The target is an EthD family reductase from Actinomycetes, or possibly one domain of it. Its binding site is mostly helical, mixing aromatic and charged side chains beside strand leucines.

Target sequence: MVYKAVSTWSTPTDIVEFEKYYNDVHVPFAARVPGALRLVLTRTSDGFETTPSAFYRVAEMHFESRADFEKATTTQEWADMRQDAGWVHERFGVSLESGLGLQVDAVLDPSGPLPSIESRGKPE

Starting design, a 93-residue minibinder: MSELDKAVLKLIDSLNVPEKAKEKLREKYEKFLSKDDKGKKLSKLYYFLGAFKYIVSENSEDISNEEINKIFEKFAKELKKLYFGGSSFFYFF

The two are predicted to dock like this:
């Protein structure tokens, strides 16, 4: 069971320099955070139907529990990473959004029956 | 404005940096840490400190990097005192 800290970055004004700094400096700061099971990084290209992506970069830090996440946030490594994130925000003109939550895997079932839509209800 | 906000703004006003840098620091503080974010100021404190260091560096052309680091370390220490009363504390987010 995985508890996740998810962060998104908006599109930077200087993508080339952002990518260099992100990979050379910011990610190494994030990689030092204790208790993390995994650090997953996504650079988006576009959204569905070739729309612009709503967010440029996504970072996921995985923990065994919310308690492990909270413990990690008390460390110097977390403080260092957050401080670097503030530098990144200002240097590259990016905004950060975040969310926390529990990951639950869904069972894939391409052969499953059509679900009922009775829960859509009727107008009152 | 909270008493904490007043104290932080006074701390920014006292910095030995150009007024242009102080103006940007006040604006950034108000956007990041002021108003309607009770209980979450801890998670944003370090984020603000990162922005602080960039802002001072970019708007203080006649101040050496060594002096900027001294200004930063003093400010960070005083800011933590205002938020935590001078003790180490849990940080969330």
């Amino acid at each position: 069971m995985v508890y996740k800290a998810v962060s998104t970055w908006s599109t930077p004004t200087d993508i080339v320099e952002f990518e260099k700094y992100y990979n050379d400096v910011h990610v190494p700061f994030a990689a030092r955070v204790p208790g993390a099971l995994r650090l997953v990084l996504t650079r988006t290209s576009d959204g569905f139907e070739t729309t612009p992506s709503a967010f440029y970069r996504v970072a996921e830090m995985h923990f065994e529990s919310r308690a492990d996440f909270e413990k990690a946030t008390t460390t110097q490594e977390w403080a260092d990473m957050r401080q670097d994130a503030g530098w990144v925000h200002e240097r590259f003109g990016v905004s950060l959004e975040s969310g926390l939550g529990l990951q639950v895997d869904a069972v894939l079932d391409p052969s499953g029956p059509l679900p009922s839509i009775e829960s859509r209800g009727k107008p009152e | 404005m909270s008493e904490l906000d007043k104290a932080v703004l006074k701390l920014i006003d006292s910095l030995n940096v150009p007024e242009k840098a102080k103006e940007k620091l006040r604006e950034k503080y108000e956007k990041f840490l002021s108003k309607d974010d009770k209980g979450k100021k801890l998670s944003k404190l370090y984020y603000f400190l990162g922005a602080f260091k960039y802002i001072v560096s970019e708007n203080s052309e006649d101040i050496s990097n060594e002096e900027i680091n001294k200004i930063f370390e003093k400010f960070a220490k005083e800011l933590k005192k205002l938020y935590f009363g001078g003790s180490s504390f849990f940080y969330f987010f």

All structures and effects on binding described here come from prediction, not from experiment. Mutated positions always belong to the binder. Each trial is compared with the reference, the best design so far.

## Trial 1

The mutations are G to Y at position 50, A to N at 51 and Y to F at 91. In helix 3, G50 and A51 graze target G86 and W87, while loop residue Y91 has no steady partner. The variant ranks far lower. No reliable complex emerges, possibly because larger side chains crowd the target helix.

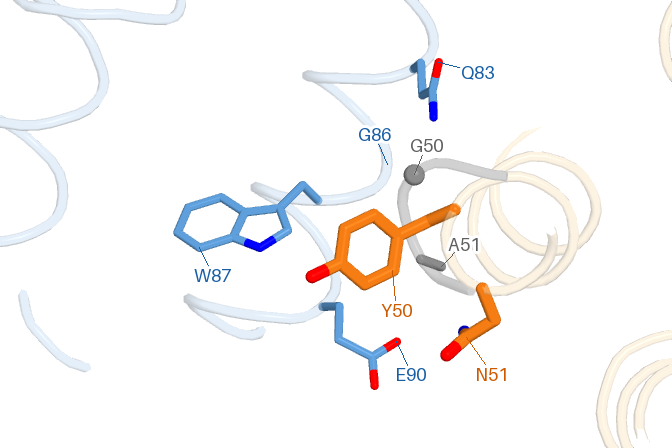
G to Y at 50 and A to N at 51 near target G86 and W87, with old side chains gray, new ones orange and target residues blue. Each close-up shows one of several predicted models, with close polar atoms joined by dashes; the text counts only contacts that most of the models share.

## Trial 2

D becomes E at position 37, A becomes N at 51 and F becomes D at 72. Loop residue D37 makes no lasting contact, and F72 in helix 4 brushes target Q83. Predicted affinity falls sharply, leaving the placement uncertain. Crowding at 51 or a charge replacing the ring at 72 could be responsible.

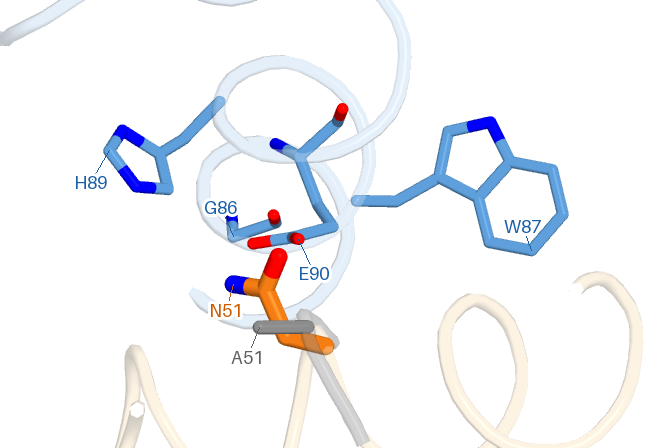
A to N at 51, overlaid on the reference pose near target G86, W87 and E90.

## Trial 3

This trial changes F to L at position 32, Y to N at 47, I to Q at 55 and Y to K at 91. F32 (helix 2) rests on target H89, Y47 covers target R82, A85, G86 and H89, and I55 meets target E90. A large predicted loss follows, without a dependable pose. Stripping so much nonpolar surface probably undermines the interface.

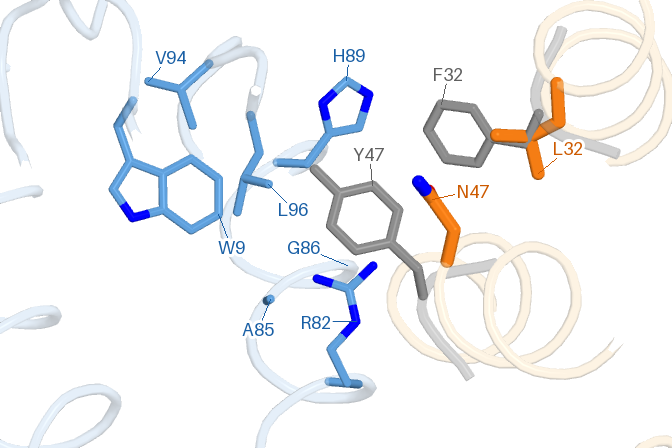
Y to N at 47 and F to L at 32, overlaid on the reference pose near target A85, G86 and H89.

## Trial 4

Y changes to F at positions 54 and 91, and N to H at 59. Only Y54 engages the target, along W87, E90 and R91. Computed binding goes down. F54 keeps those neighbors, but a hydrogen bond to target H89 forms from binder Y47 and disappears from binder K28. The missing hydroxyl at 54 may matter beside charged residues.

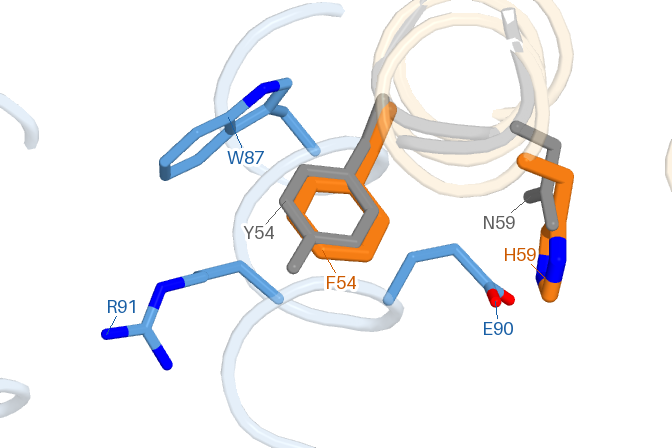
Y to F at 54 and N to H at 59, with target W87, E90 and R91.

## Trial 5

The mutations are Y to F at position 46, K to R at 53 and Y to Q at 91. Y46 lies against target A79 and Q83, and K53 skims target W87. The ranking is essentially unchanged, and the reference stays. F46 retains only the A79 contact, suggesting that its hydroxyl is dispensable here.

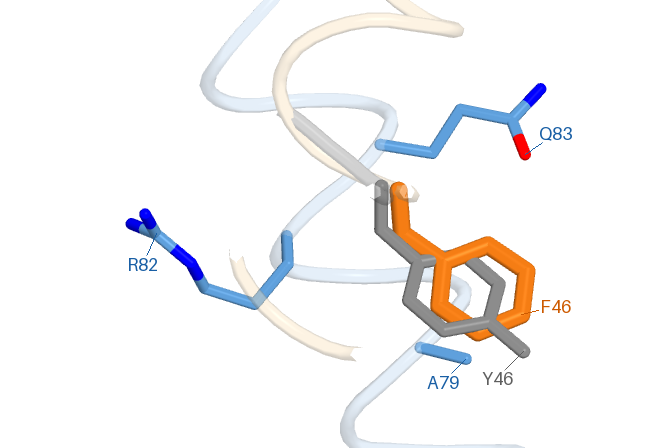
Y to F at 46, with target A79, R82 and Q83.

## Trial 6

S becomes D at position 43, Y becomes F at 47, Y becomes P at 83 and F becomes R at 93. S43 grazes target R82, Y47 spans target R82 to H89, binder Y83 has no partner, and F93 touches target F69 and L100. Predicted affinity rises, and this variant becomes the reference.

In a shifted pose, D43 forms a salt bridge with target R82 and a hydrogen bond with target W78. F47 releases R82 and reaches target L96, while R93 only brushes target Q83. Charge pairing and a better nonpolar fit are plausible causes, though no mutation is isolated.

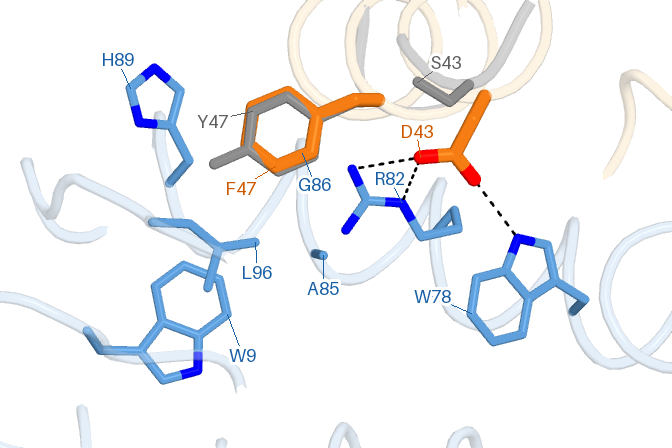
Y to F at 47 and S to D at 43, with target W78, R82, H89 and L96.

## Trial 7

This trial changes F to A at position 32, F to L at 47 and L to M at 49. Both rings touch target H89, and L49 meets target Q83. Computed binding holds level, so nothing is carried forward. The pose shifts, positions 32 and 47 lose H89, and L47 trades target L96 for R82. Neither ring appears indispensable.

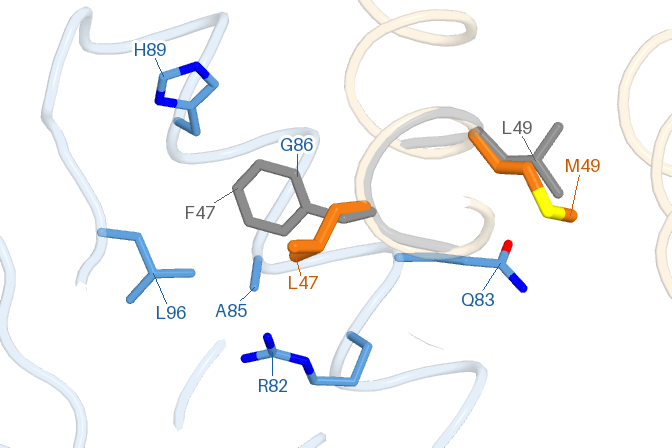
F to L at 47 and L to M at 49, with target R82, Q83 and H89.

## Trial 8

L becomes V at position 33 (helix 2), K becomes Y at 40 (a loop) and N becomes Y at 59 (helix 3). None has a steady target contact. The result is a predicted gain, and all three mutations enter the reference. Y40 lightly touches target F69, E70 and L100, where a ring may suit the nonpolar surface, but such faint contacts explain little.

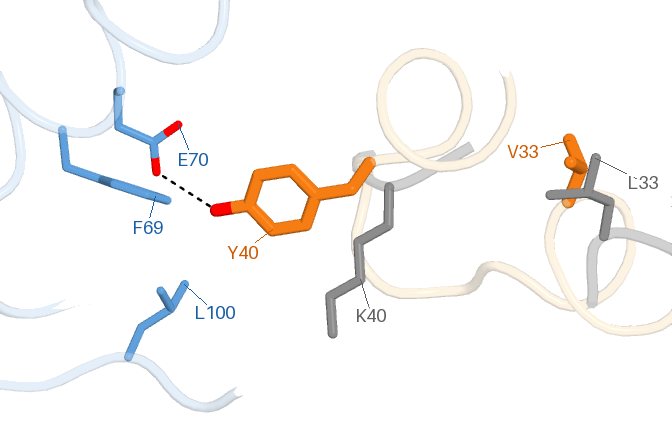
K to Y at 40 and L to V at 33, with target F69, E70 and L100.

## Trial 9

The mutations are D to Q at position 43, F to V at 47, G to Y at 50 and F to S at 89. D43 pairs with target R82, F47 reaches target L96, G50 faces target G86, and F89 grazes target T74. Computed binding drops steeply, with no convincing pose. Lost charge pairing and crowding at 50 are both candidate causes.

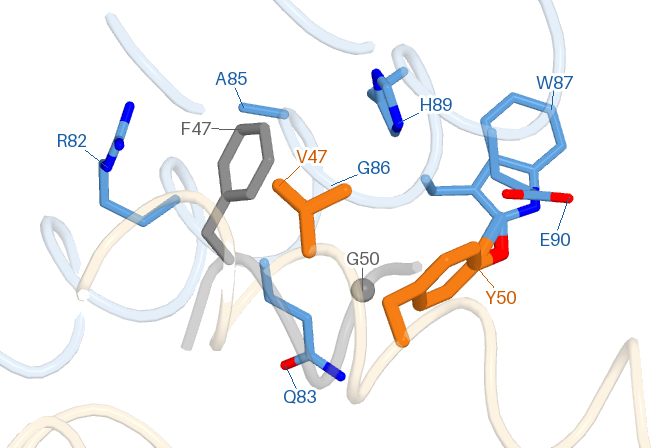
F to V at 47 and G to Y at 50, with target A85, G86 and W87.

## Trial 10

Here Y changes to M at position 46, G to I at 50, A to M at 51 and F to Q at 89. Y46 contacts target A79 and Q83; the others touch only lightly. The design ranks far lower and cannot be placed reliably. Bulk at 50 and 51 may hold the helices apart.

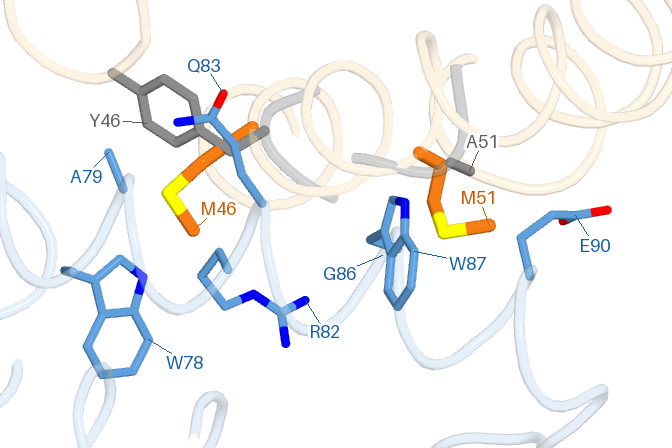
A to M at 51 and Y to M at 46, overlaid on the reference pose near target A79, Q83 and G86.

## Trial 11

G becomes A at position 50, Y becomes F at 54, F becomes T at 89 and F becomes Y at 92. G50 and Y54 face target W87, F89 skims target T74, and F92 leans on target Q83. The predicted loss is large and the pose unresolved. Even a methyl at 50 may be too much, although the other mutations could contribute.

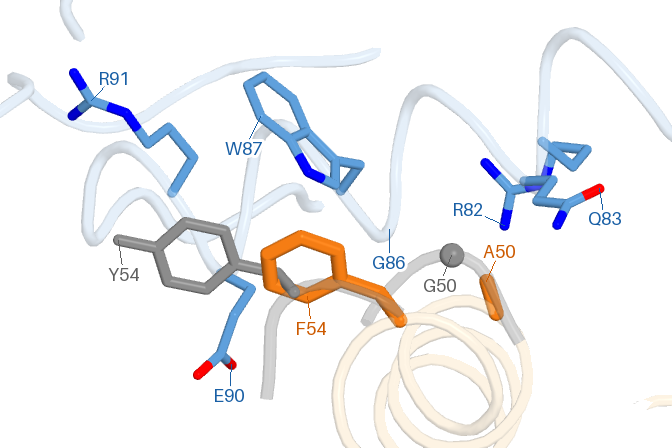
Y to F at 54 and G to A at 50, with target G86, W87 and E90.

## Trial 12

The mutations are Y to V at position 46, L to F at 49 and I to H at 55. Y46 and, faintly, L49 meet target Q83, while I55 contacts target E90. Predicted affinity falls. H55 hydrogen-bonds to E90, but binder D43 loses its bond to target W78 and binder F47 leaves target L96, which may outweigh the addition.

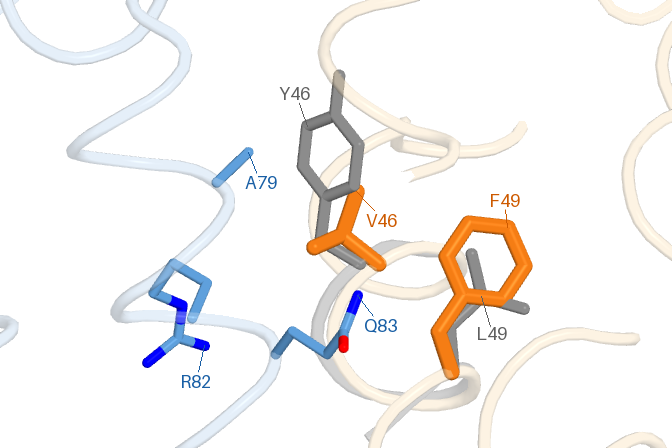
Y to V at 46 and L to F at 49, with target A79, R82 and Q83.

## Trial 13

This trial changes Y to F at position 46, Y to R at 54, F to I at 72 and F to L at 89. Y46 covers target A79 and Q83, Y54 lines target W87, and the phenylalanines make glancing contacts. The set is predicted to diminish binding greatly. R54 loses W87 and sits near target R91, where repulsion is likely. The pose shifts, and binder R93 loses the salt bridge to target D80 present in the reference.

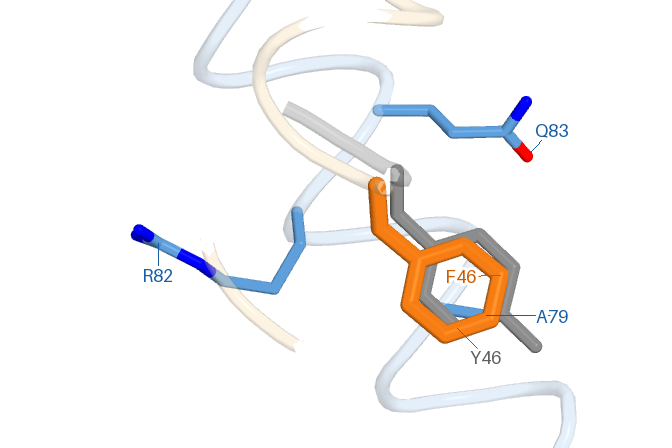
Y to F at 46, with target A79, R82 and Q83.

## Trial 14

F becomes K at position 32, F becomes Y at 72 and Y becomes Q at 91. In the reference these touch target H89, Q83 (faintly) and Q76, respectively. The variant ranks far lower. K32 still meets H89, Y72 hydrogen-bonds to Q83, and Q91 loses its contact. These modest differences leave the size of the loss unexplained.

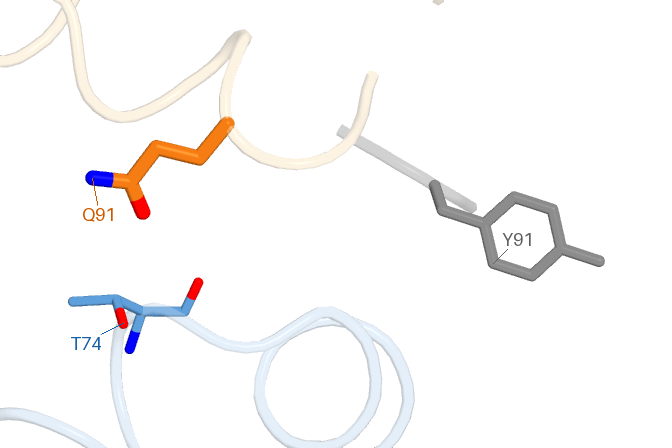
Y to Q at 91 near target T74, with the old binder overlaid on the new pose.

## Trial 15

The mutations are K to S at position 35, D to S at 43, F to Y at 47 and A to N at 51. K35 has no partner, D43 and F47 hold target R82 and L96 respectively, and A51 grazes target G86. Computed binding goes down sharply, with no trustworthy pose. S43 and Y47 were compatible with the starting pose, so suspicion falls partly on N51.

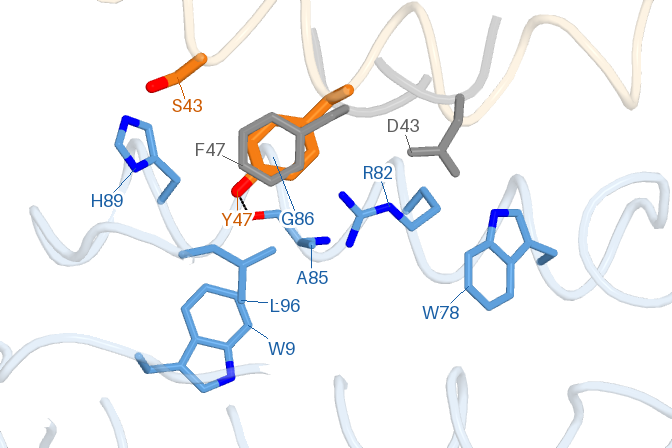
F to Y at 47 and D to S at 43, with target W78, R82 and L96.

## Trial 16

Here F changes to L at position 47, Y to Q at 54, F to Y at 92 and R to Y at 93. The old residues' partners include target H89, W87, Q83 and D80, respectively. A predicted loss results. The pose shifts and Y92 hydrogen-bonds to the target T74 backbone. This apparently cannot offset losing the D80 salt bridge, the H89 contact at 47 and binder D43's bond to target W78.

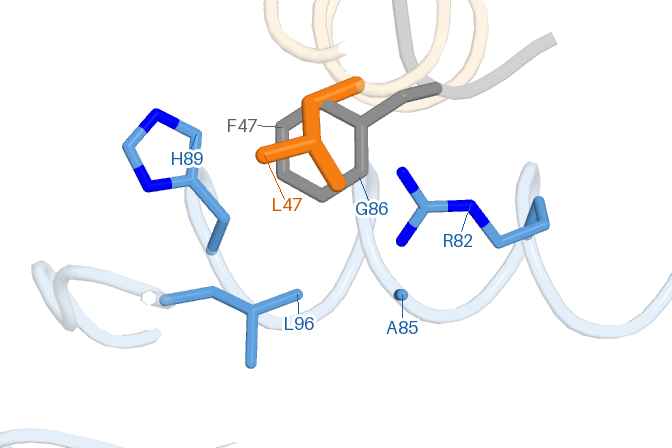
F to L at 47, with target A85, G86, H89 and L96.

## Trial 17

K becomes I at position 28, F becomes M at 47, K becomes F at 53 and R becomes V at 93. K28 and R93 form salt bridges with target E90 and D80, F47 covers target A85, and K53 skims target W87. Predicted affinity falls steeply, and no clear pose remains. Removing both charge pairs is a plausible cause.

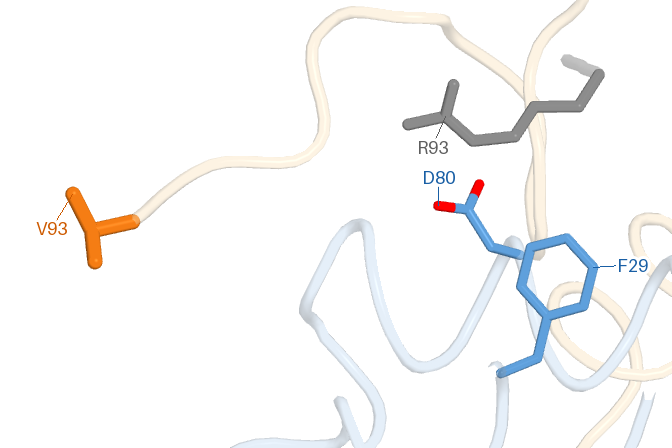
R to V at 93, overlaid on the reference pose near target F29 and D80.

## Trial 18

The mutations are K to Y at position 53, I to L at 55 and F to K at 92. K53 brushes target W87, I55 meets target E90, and F92 rests on target Q83. The variant ranks lower. Y53 settles against W87 and L55 keeps E90, but K92 disengages and binder R93 loses packing against target D80, suggesting a loosened tail.

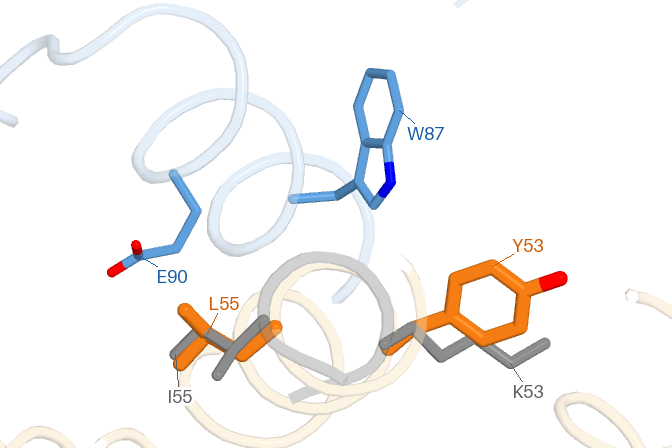
I to L at 55 and K to Y at 53, with target W87 and E90.

## Trial 19

This trial changes Y to V at position 46, G to D at 50, Y to F at 54 and F to M at 89. Y46 and Y54 contact target Q83 and W87 respectively, G50 grazes both, and F89 skims target T74. The predicted loss is large, with the placement undetermined. A charged group at 50 may fit poorly between the helices.

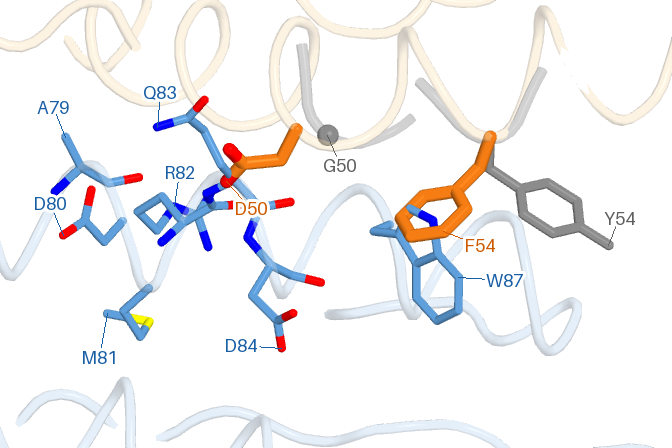
Y to F at 54 and G to D at 50, overlaid on the reference pose near target Q83, D84 and W87.

## What the predictions favor

The best design comes from trial 8 and includes the mutations of trial 6. It ranks higher than the start, with a confidently predicted interface.

Final sequence: MSELDKAVLKLIDSLNVPEKAKEKLREKYEKFVSKDDKGYKLDKLYFFLGAFKYIVSEYSEDISNEEINKIFEKFAKELKKLPFGGSSFFYFR

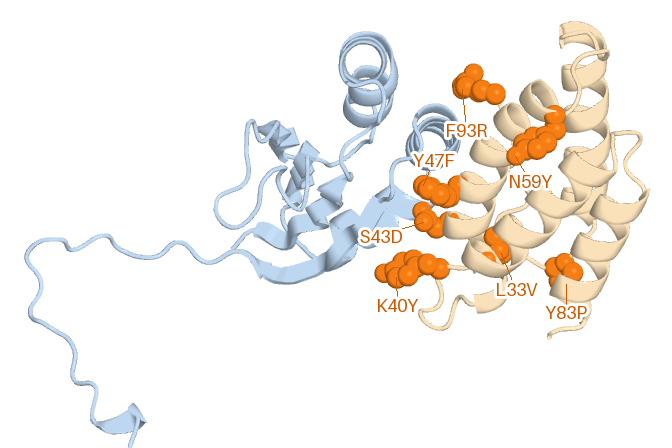
The final complex, with the target pale blue, the binder pale orange and side chains that differ from the start as orange spheres.

The predictions favor a binder whose helix 3 lies closely along the target helix around G86. Binder F47 supplies a nonpolar side chain for target A85, G86, H89 and L96, although leucine can be tolerated. A ring at binder 46 suits target A79, and Y54 suits target W87, E90 and R91; every variant replacing Y54 ranks lower. Binder F32 and I55 add packing, while Y91 and F92 rest the tail on target Q76 and Q83.

Complementary charges surround this core: binder K28 with target E90, D43 with target R82 and W78, and R93 with target D80, despite nearby target R32.

The main things to avoid are enlarging binder G50 or A51, which always accompanies a large predicted loss, placing a positive charge at 54, and giving up established contacts for a new hydrogen bond. Because every trial combines mutations, these preferences remain inferences.